# Redesigning a minibinder for a cyclophilin-like protein

The target was a cyclophilin-like domain-containing protein from Pseudomonadota.

Target sequence: MKIRIDVSGGPVTATLDNNDSSIDFVKQLPMKLTLDDYASTEKISVLPEQLSTQGAPAGFTPSAGDIAFYAPWGNLAIFHKGFKYSSDLIKLGRIDSGLGILARPGSLEVTITLVDE

Starting binder sequence: QERELKLPKNLDTAIRDFQYFSSKRGFYPKNLDKVALDFKERLYKKAGGKEELPESEMFKVADEVIEKYRNQ

The predicted pose of the binder on its target:
């Protein structure tokens, strides 16, 4: 599943994995979010609705470019640097192009859409 | 109304949850594991058997922990 993230200086493109959490995320598109800085490693935003955690691994070790969901707080997280193993972090997919646009300091207003065809 | 956040169940979620608050205060401890465990213990004591707290209450606990270790 391919998505487009429209932002000042963009677009940014990404490919989502085919899991229950990613499918639920796609069902909420299109969406407008404010992405805020977290720990110099990520941009985060609270999602409007929780995603399914059915069949998800216990956690994973994120790398730069990973798109994830932090289930306990209902946050989308886009990593622009790696981080240590995190429980309850579910990988949704990866950024294909434009990661540097999202790595800029400061909050970013984005519109996320599913890419047809 | 303020949403309630689930409490961290283990060390790695305690680290992640604590860093959310500590980064807003510019606090970067030398021994993050120790500080995050103290944060987790205080959260569960405050929750009194609940599994969630309002974000503002978690922030108050984070501030207590920051103050304790900042002056060490």
């Amino acid at each position: 599943m391919k998505i487009r993230i429209d932002v000042s200086g963009g677009p940014v493109t990404a490919t989502l994995d085919n899991n229950d959490s990613s499918i639920d995320f796609v069902k909420q598109l299109p969406m407008k979010l404010t992405l805020d800085d977290y720990a110099s490693t990520e941009k985060i935003s609270v999602l409007p609705e929780q995603l399914s955690t059915q069949g998800a691994p216990a956690g994973f070790t994120p790398s730069a470019g990973d798109i994830a969901f932090y289930a306990p707080w209902g946050n989308l997280a886009i990593f622009h640097k790696g981080f240590k193993y995190s429980s309850d972090l579910i990988k949704l997919g990866r950024i294909d192009s434009g990661l540097g646009i999202l790595a800029r300091p400061g909050s970013l207003e984005v519109t996320i859409t599913l890419v047809d065809e | 109304q303020e949403r309630e956040l689930k409490l961290p169940k283990n060390l790695d979620t305690a680290i992640r949850d604590f860093q959310y608050f500590s980064s807003k205060r510019g606090f970067y401890p030398k021994n993050l594991d120790k500080v995050a465990l103290d944060f987790k213990e205080r959260l569960y004591k405050k929750a009194g058997g609940k599994e969630e707290l309002p974000e503002s209450e978690m922030f108050k606990v984070a501030d207590e922990v920051i103050e304790k270790y900042r002056n060490q």

All structures and outcomes here were predicted by a model, and none was verified in the laboratory.

Trial 1. Replacing L with I at binder position 5 and Y with F at position 20 produced a large predicted loss. L5, in a loop, had rested against the target's W73, while Y20, on the first helix, had touched the target's Y38, I44 and W73. The model could not place the variant reliably, so the cause may have been isoleucine's different branching, the missing tyrosine hydroxyl, or both.

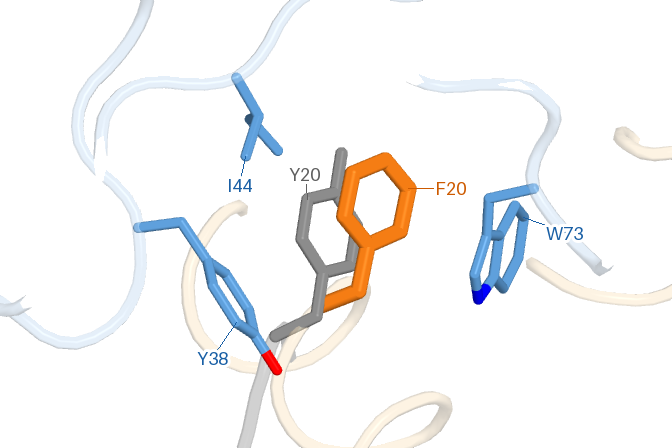
Y to F at position 20, with the old side chain in gray, the new one in orange and the target's Y38, I44 and W73 in blue. The close-ups each come from a single predicted structure, whose polar contacts are dashed; the description keeps to bonds found in a majority of the models.

Trial 2. With R to K at position 16 and S to N at position 23, both on the first helix, the design was less likely to bind, by the model. R16 had formed a salt bridge with the target's E42, lain against its Y38 and Y70, and made a backbone hydrogen bond to Y38. S23 had only grazed the target's A39. No dependable pose emerged. Lysine kept the charge but may have lacked arginine's reach and flat end group, which suits aromatic neighbours.

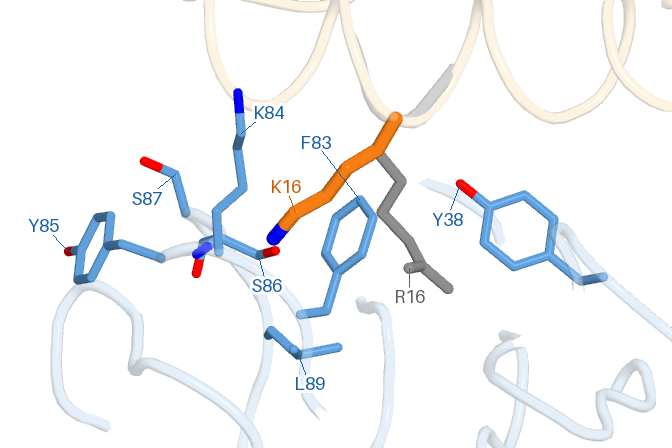
R to K at position 16, overlaid on the earlier pose near the target's Y38, F83 and S87.

Trial 3. The replacements were L to E at position 5 and D to W at position 17, and the modelled interface deteriorated sharply. Both original residues had touched the target's W73, and D17, on the first helix, had also hydrogen-bonded to the target's Y70. The new contacts were uncertain, but adding charge at a greasy contact and bulk at a small polar one could each have hurt.

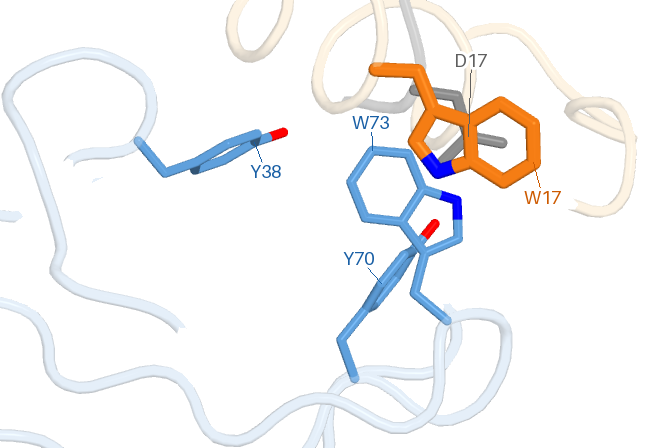
D to W at position 17, beside the target's Y38, Y70 and W73.

Trial 4. On its own, L to V at position 5 made the design far less likely to bind, by the model. The variant had no well-defined position on the target. Valine is shorter than leucine and, in this version of the binder, may have reached the target's W73 less well.

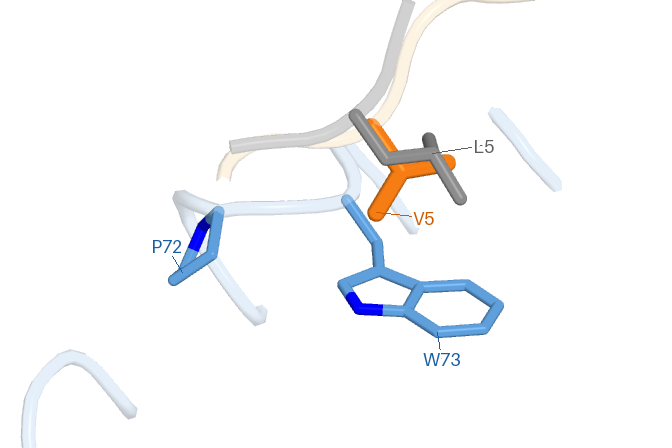
L to V at position 5, with the target's P72 and W73.

Trial 5. D to H at position 12, on the first helix, brought a predicted loss. D12 had hydrogen-bonded to both the backbone and the side chain of S87, in a target loop. The histidine variant could not be placed with confidence, and its ring was perhaps unable to reproduce the bonds of a compact carboxylate.

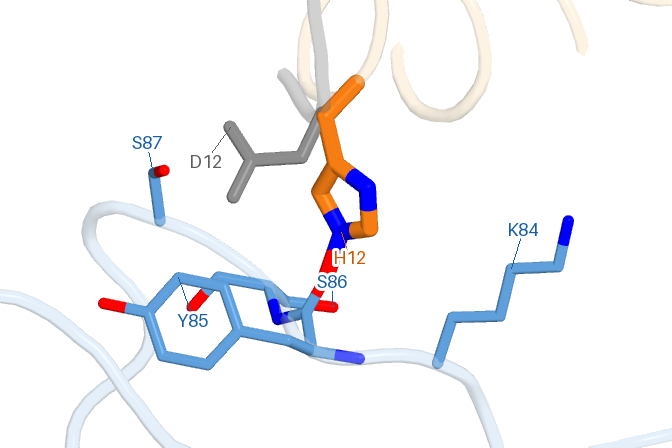
D to H at position 12, next to the target's K84, Y85, S86 and S87.

Trial 6. Combining D to M at position 17 with Y to F at position 20 caused a large predicted loss. The binding arrangement became unclear. Methionine probably could not replace the hydrogen bond from D17 to the target's Y70, though removing the hydroxyl of the binder's Y20 may also have contributed.

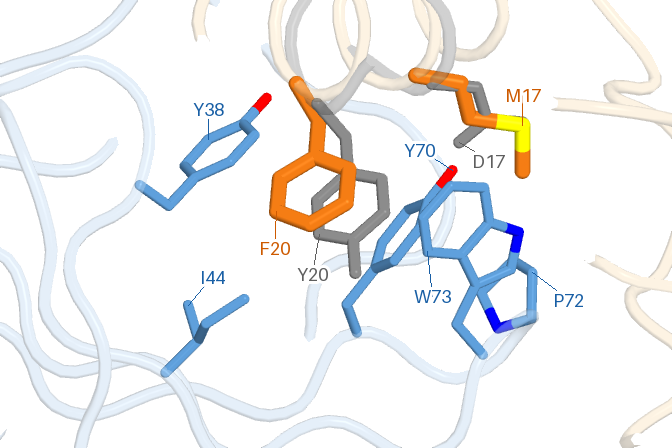
D to M at position 17 and Y to F at position 20, overlaid on the earlier pose near the target's Y38, I44, Y70 and W73.

Trial 7. After T to L at position 13 and R to Y at position 16, the modelled interface deteriorated. T13, on the first helix, had sat against the target's S87. No reliable contacts were available for the variant, but leucine may have suited that polar neighbour poorly, and tyrosine had no positive charge to offer the target's E42. The starting sequence remained the best design so far.

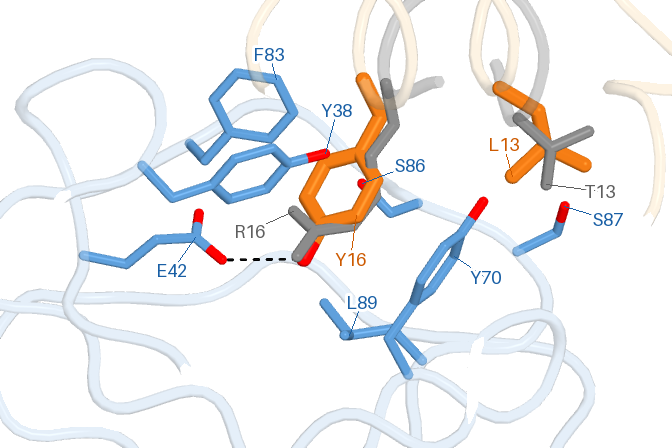
T to L at position 13 and R to Y at position 16, among the target's Y38, E42, Y70 and S87.

Trial 8. With Q to K at position 19 and E to M at position 55, the design was far more likely to bind, by the model. K19, on the first helix, only brushed the target's Y38 and F83, as Q19 had. On the third helix, E55 had made no lasting contact, whereas M55 settled against the target's W73. Elsewhere, the binder's T13 gained contact with the target's Y70, and D17 gained a hydrogen bond to W73. The backbone of the binder's K6 traded its hydrogen bond to W73 for one to the backbone of the target's P72. Nonpolar cover for the tryptophan was a plausible explanation, although neither replacement was tested alone. Both were carried forward.

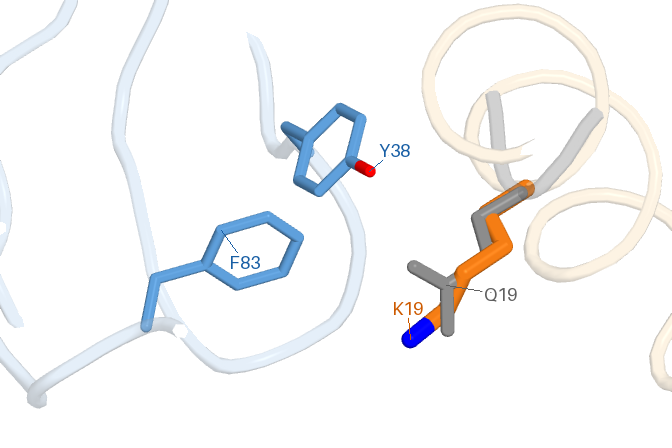
Q to K at position 19, near the target's Y38 and F83.

Trial 9. D to M at position 17 and K to Y at position 24 gave a large predicted loss against the new best design so far. D17 had been hydrogen-bonding to the target's Y70 and W73. K24, farther along the first helix, had made a salt bridge with the target's D36 and a hydrogen bond to the backbone of its D37. Removing both charges likely disrupted these links, though the variant's pose was too uncertain to tell.

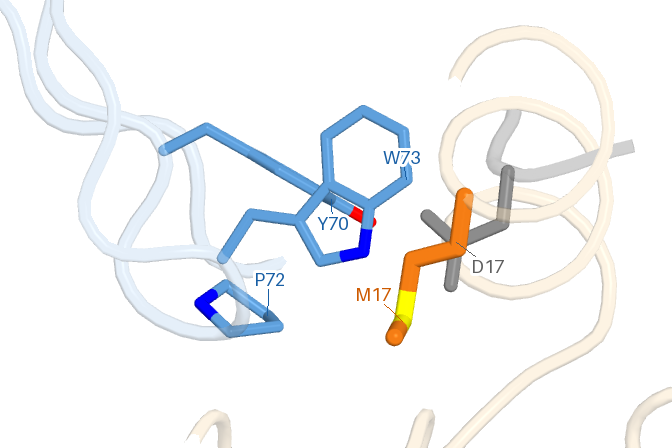
D to M at position 17, with the target's Y70, P72 and W73.

Trial 10. The replacements were D to I at position 12 and S to D at position 23, and the modelled interface deteriorated greatly. The model found no convincing placement. Isoleucine's side chain could not hydrogen-bond to the target's S87 as D12 had, and a charge may have been unwelcome where S23 had rested on the target's A39.

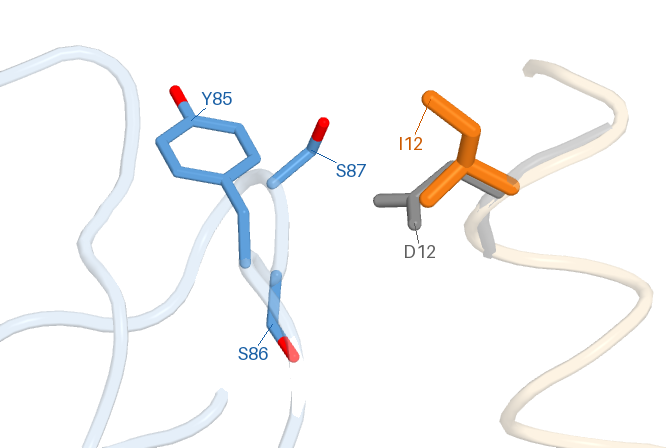
D to I at position 12, overlaid on the earlier pose beside the target's Y85, S86 and S87.

Trial 11. Pairing R to K at position 16 with D to F at position 17 left the design much less likely to bind, by the model. The original pair had made polar links to the target's Y38, E42, Y70 and W73. The variant's contacts were unresolved, but an aromatic ring and a shorter basic side chain were apparently no substitute.

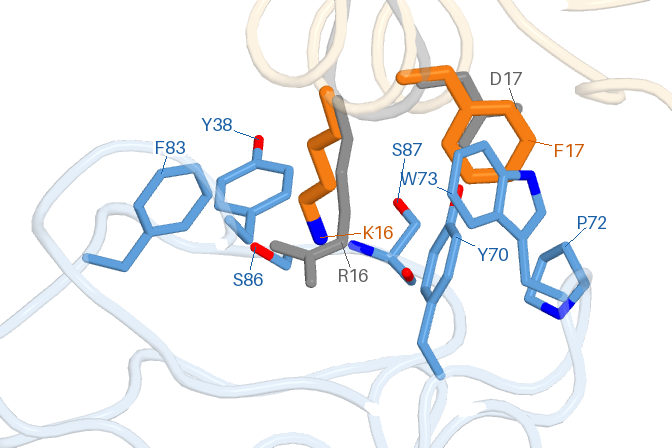
R to K at position 16 and D to F at position 17, overlaid on the earlier pose near the target's Y38, Y70 and W73.

Trial 12. L to Y at position 5 led to a large predicted loss. Leucine had lain against the target's W73, and with tyrosine the binder had no clear pose. The larger, stiffer side chain may have crowded this loop contact.

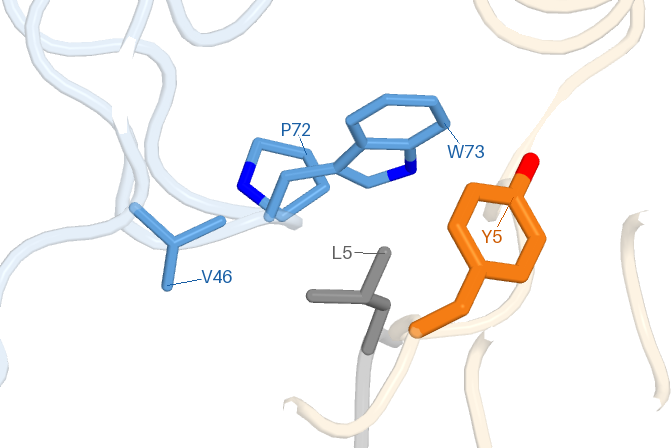
L to Y at position 5, overlaid on the earlier pose with the target's V46, P72 and W73.

Trial 13. After L to V at position 5 and K to H at position 6, the modelled interface improved. V5 still touched the target's W73, and its loop neighbour H6 kept the packing and backbone hydrogen bond that K6 had made with the target's P72. The binder's M58 lost contact with W73, so the contacts did not explain the gain. Valine had fared badly in trial 4, suggesting that its effect depended on H6 or on the replacements from trial 8. V5 and H6 were both kept.

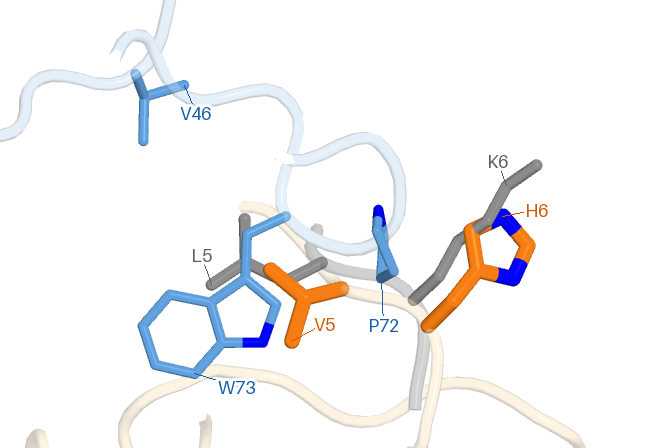
L to V at position 5 and K to H at position 6, beside the target's V46, P72 and W73.

Trial 14. On its own, D to E at position 17 made the design far less likely to bind, by the model. The charge was unchanged and the side chain only one carbon longer, yet no trustworthy pose remained. The hydrogen bonds to the target's Y70 and W73 seemed to require aspartate's length.

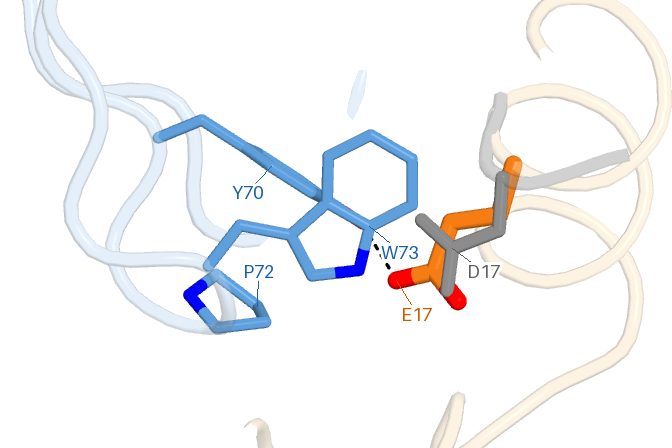
D to E at position 17, near the target's Y70, P72 and W73.

Trial 15. S to R at position 23 resulted in a large predicted loss. Serine had fitted against A39 in a target loop. The variant could not be positioned reliably, possibly because that spot could not accommodate a long, charged side chain.

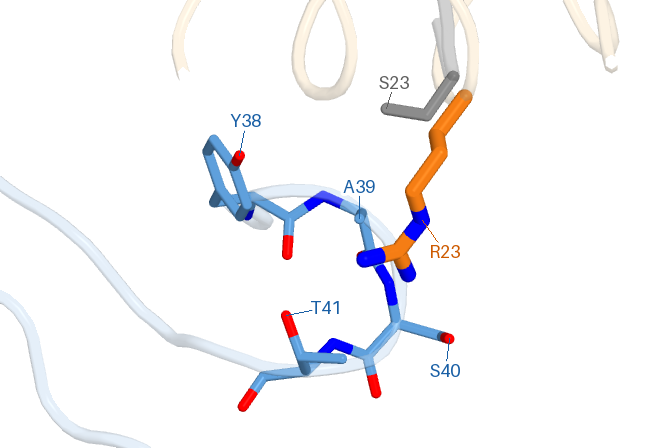
S to R at position 23, overlaid on the earlier pose along the target's Y38, A39, S40 and T41.

Trial 16. T to Q at position 13 brought a predicted gain. Threonine had simply leaned on the target's Y70 and S87. Glutamine kept the Y70 contact and hydrogen-bonded to the target's D88 and to the backbone and side chain of S87, probably thanks to its longer reach and amide tip. The binder's K9 also gained a salt bridge with D88, and its R16 met the target's F83. This became the best design so far.

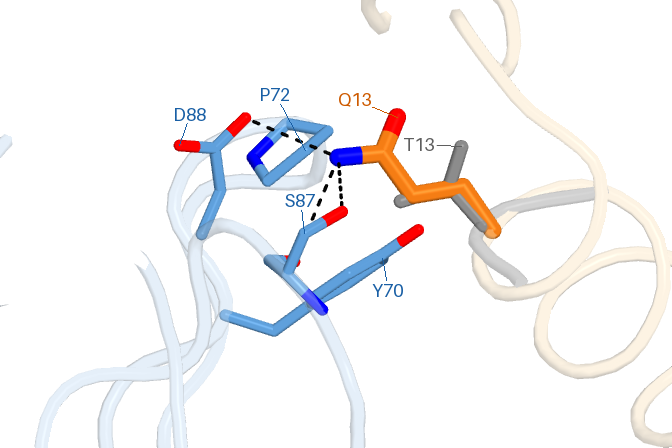
T to Q at position 13, with the target's Y70, P72, S87 and D88.

Trial 17. With K to R at position 9 and D to F at position 17, the modelled interface deteriorated sharply. K9, in a loop, had paired with the target's D88, which arginine could in principle also do. Losing the hydrogen bonds of D17 was the likelier cause, but the paired replacements and an uncertain pose left this open.

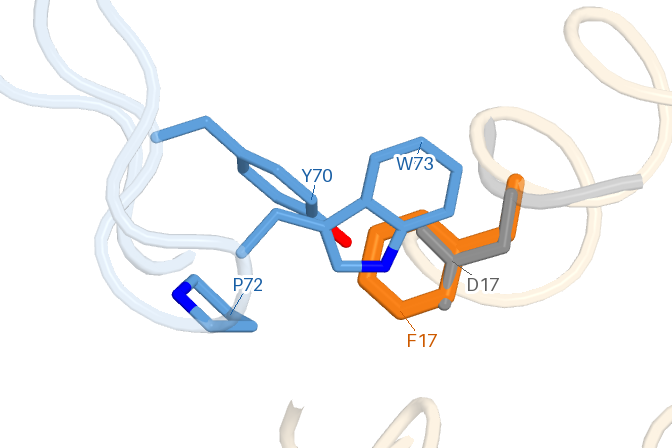
D to F at position 17, overlaid on the earlier pose by the target's Y70, P72 and W73.

Trial 18. R to F at position 16 and Y to W at position 20 produced a large predicted loss. F16 kept the backbone hydrogen bond to the target's Y38 and the contacts with its Y38, Y70 and F83, and added S86, but lost the salt bridge with E42. W20 still touched the target's Y38, I44 and W73, but lacked the hydrogen bond Y20 had been making to its D36. The binder's Q13 shifted its packing from the target's Y70 to S87, K19 settled against the target's F83, and D12 stopped packing against the target's S86 and S87. Aromatic contact apparently could not make up for the lost polar links.

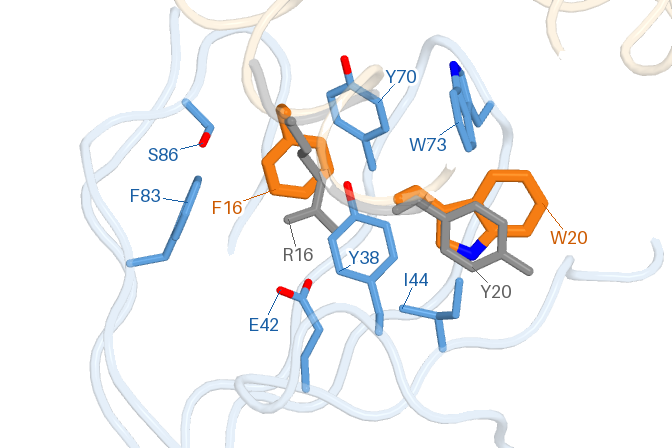
R to F at position 16 and Y to W at position 20, among the target's Y38, E42, I44, Y70, W73 and F83.

The best design overall came from trial 16. It carried V5, H6, Q13, K19 and M55, had a confidently predicted interface, and was far more likely to bind than the start, by the model.

Final binder sequence: QEREVHLPKNLDQAIRDFKYFSSKRGFYPKNLDKVALDFKERLYKKAGGKEELPMSEMFKVADEVIEKYRNQ

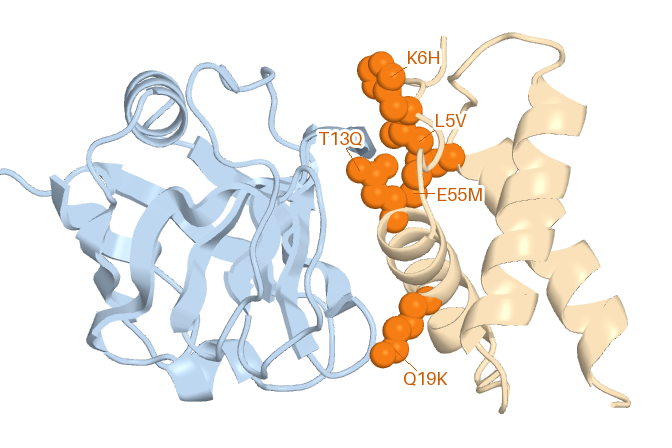
The whole final complex, with the target in pale blue, the binder in pale orange and side chains that differ from the start as orange spheres.

For this target, the predictions favored a first helix that combined packing with well-placed polar groups. That meant a short acid at position 17 for the target's Y70 and W73, and aspartate at 12 and glutamine at 13 for the target's loop around S87. They also favored keeping arginine at 16 for the target's E42 and Y38, and tyrosine at 20 for its D36, Y38, I44 and W73, though neither position was changed alone. Lysines at 9 and 24 met the target's acidic D88 and D36.

Around the target's W73, the predictions favored nonpolar cover from the binder's V5, F21 and M55, with position 5 sensitive to both shape and context. They argued against lengthening the binder's D17 or making it hydrophobic, replacing its D12, putting a long, charged residue at position 23, or trading salt bridges and hydrogen bonds for aromatic bulk.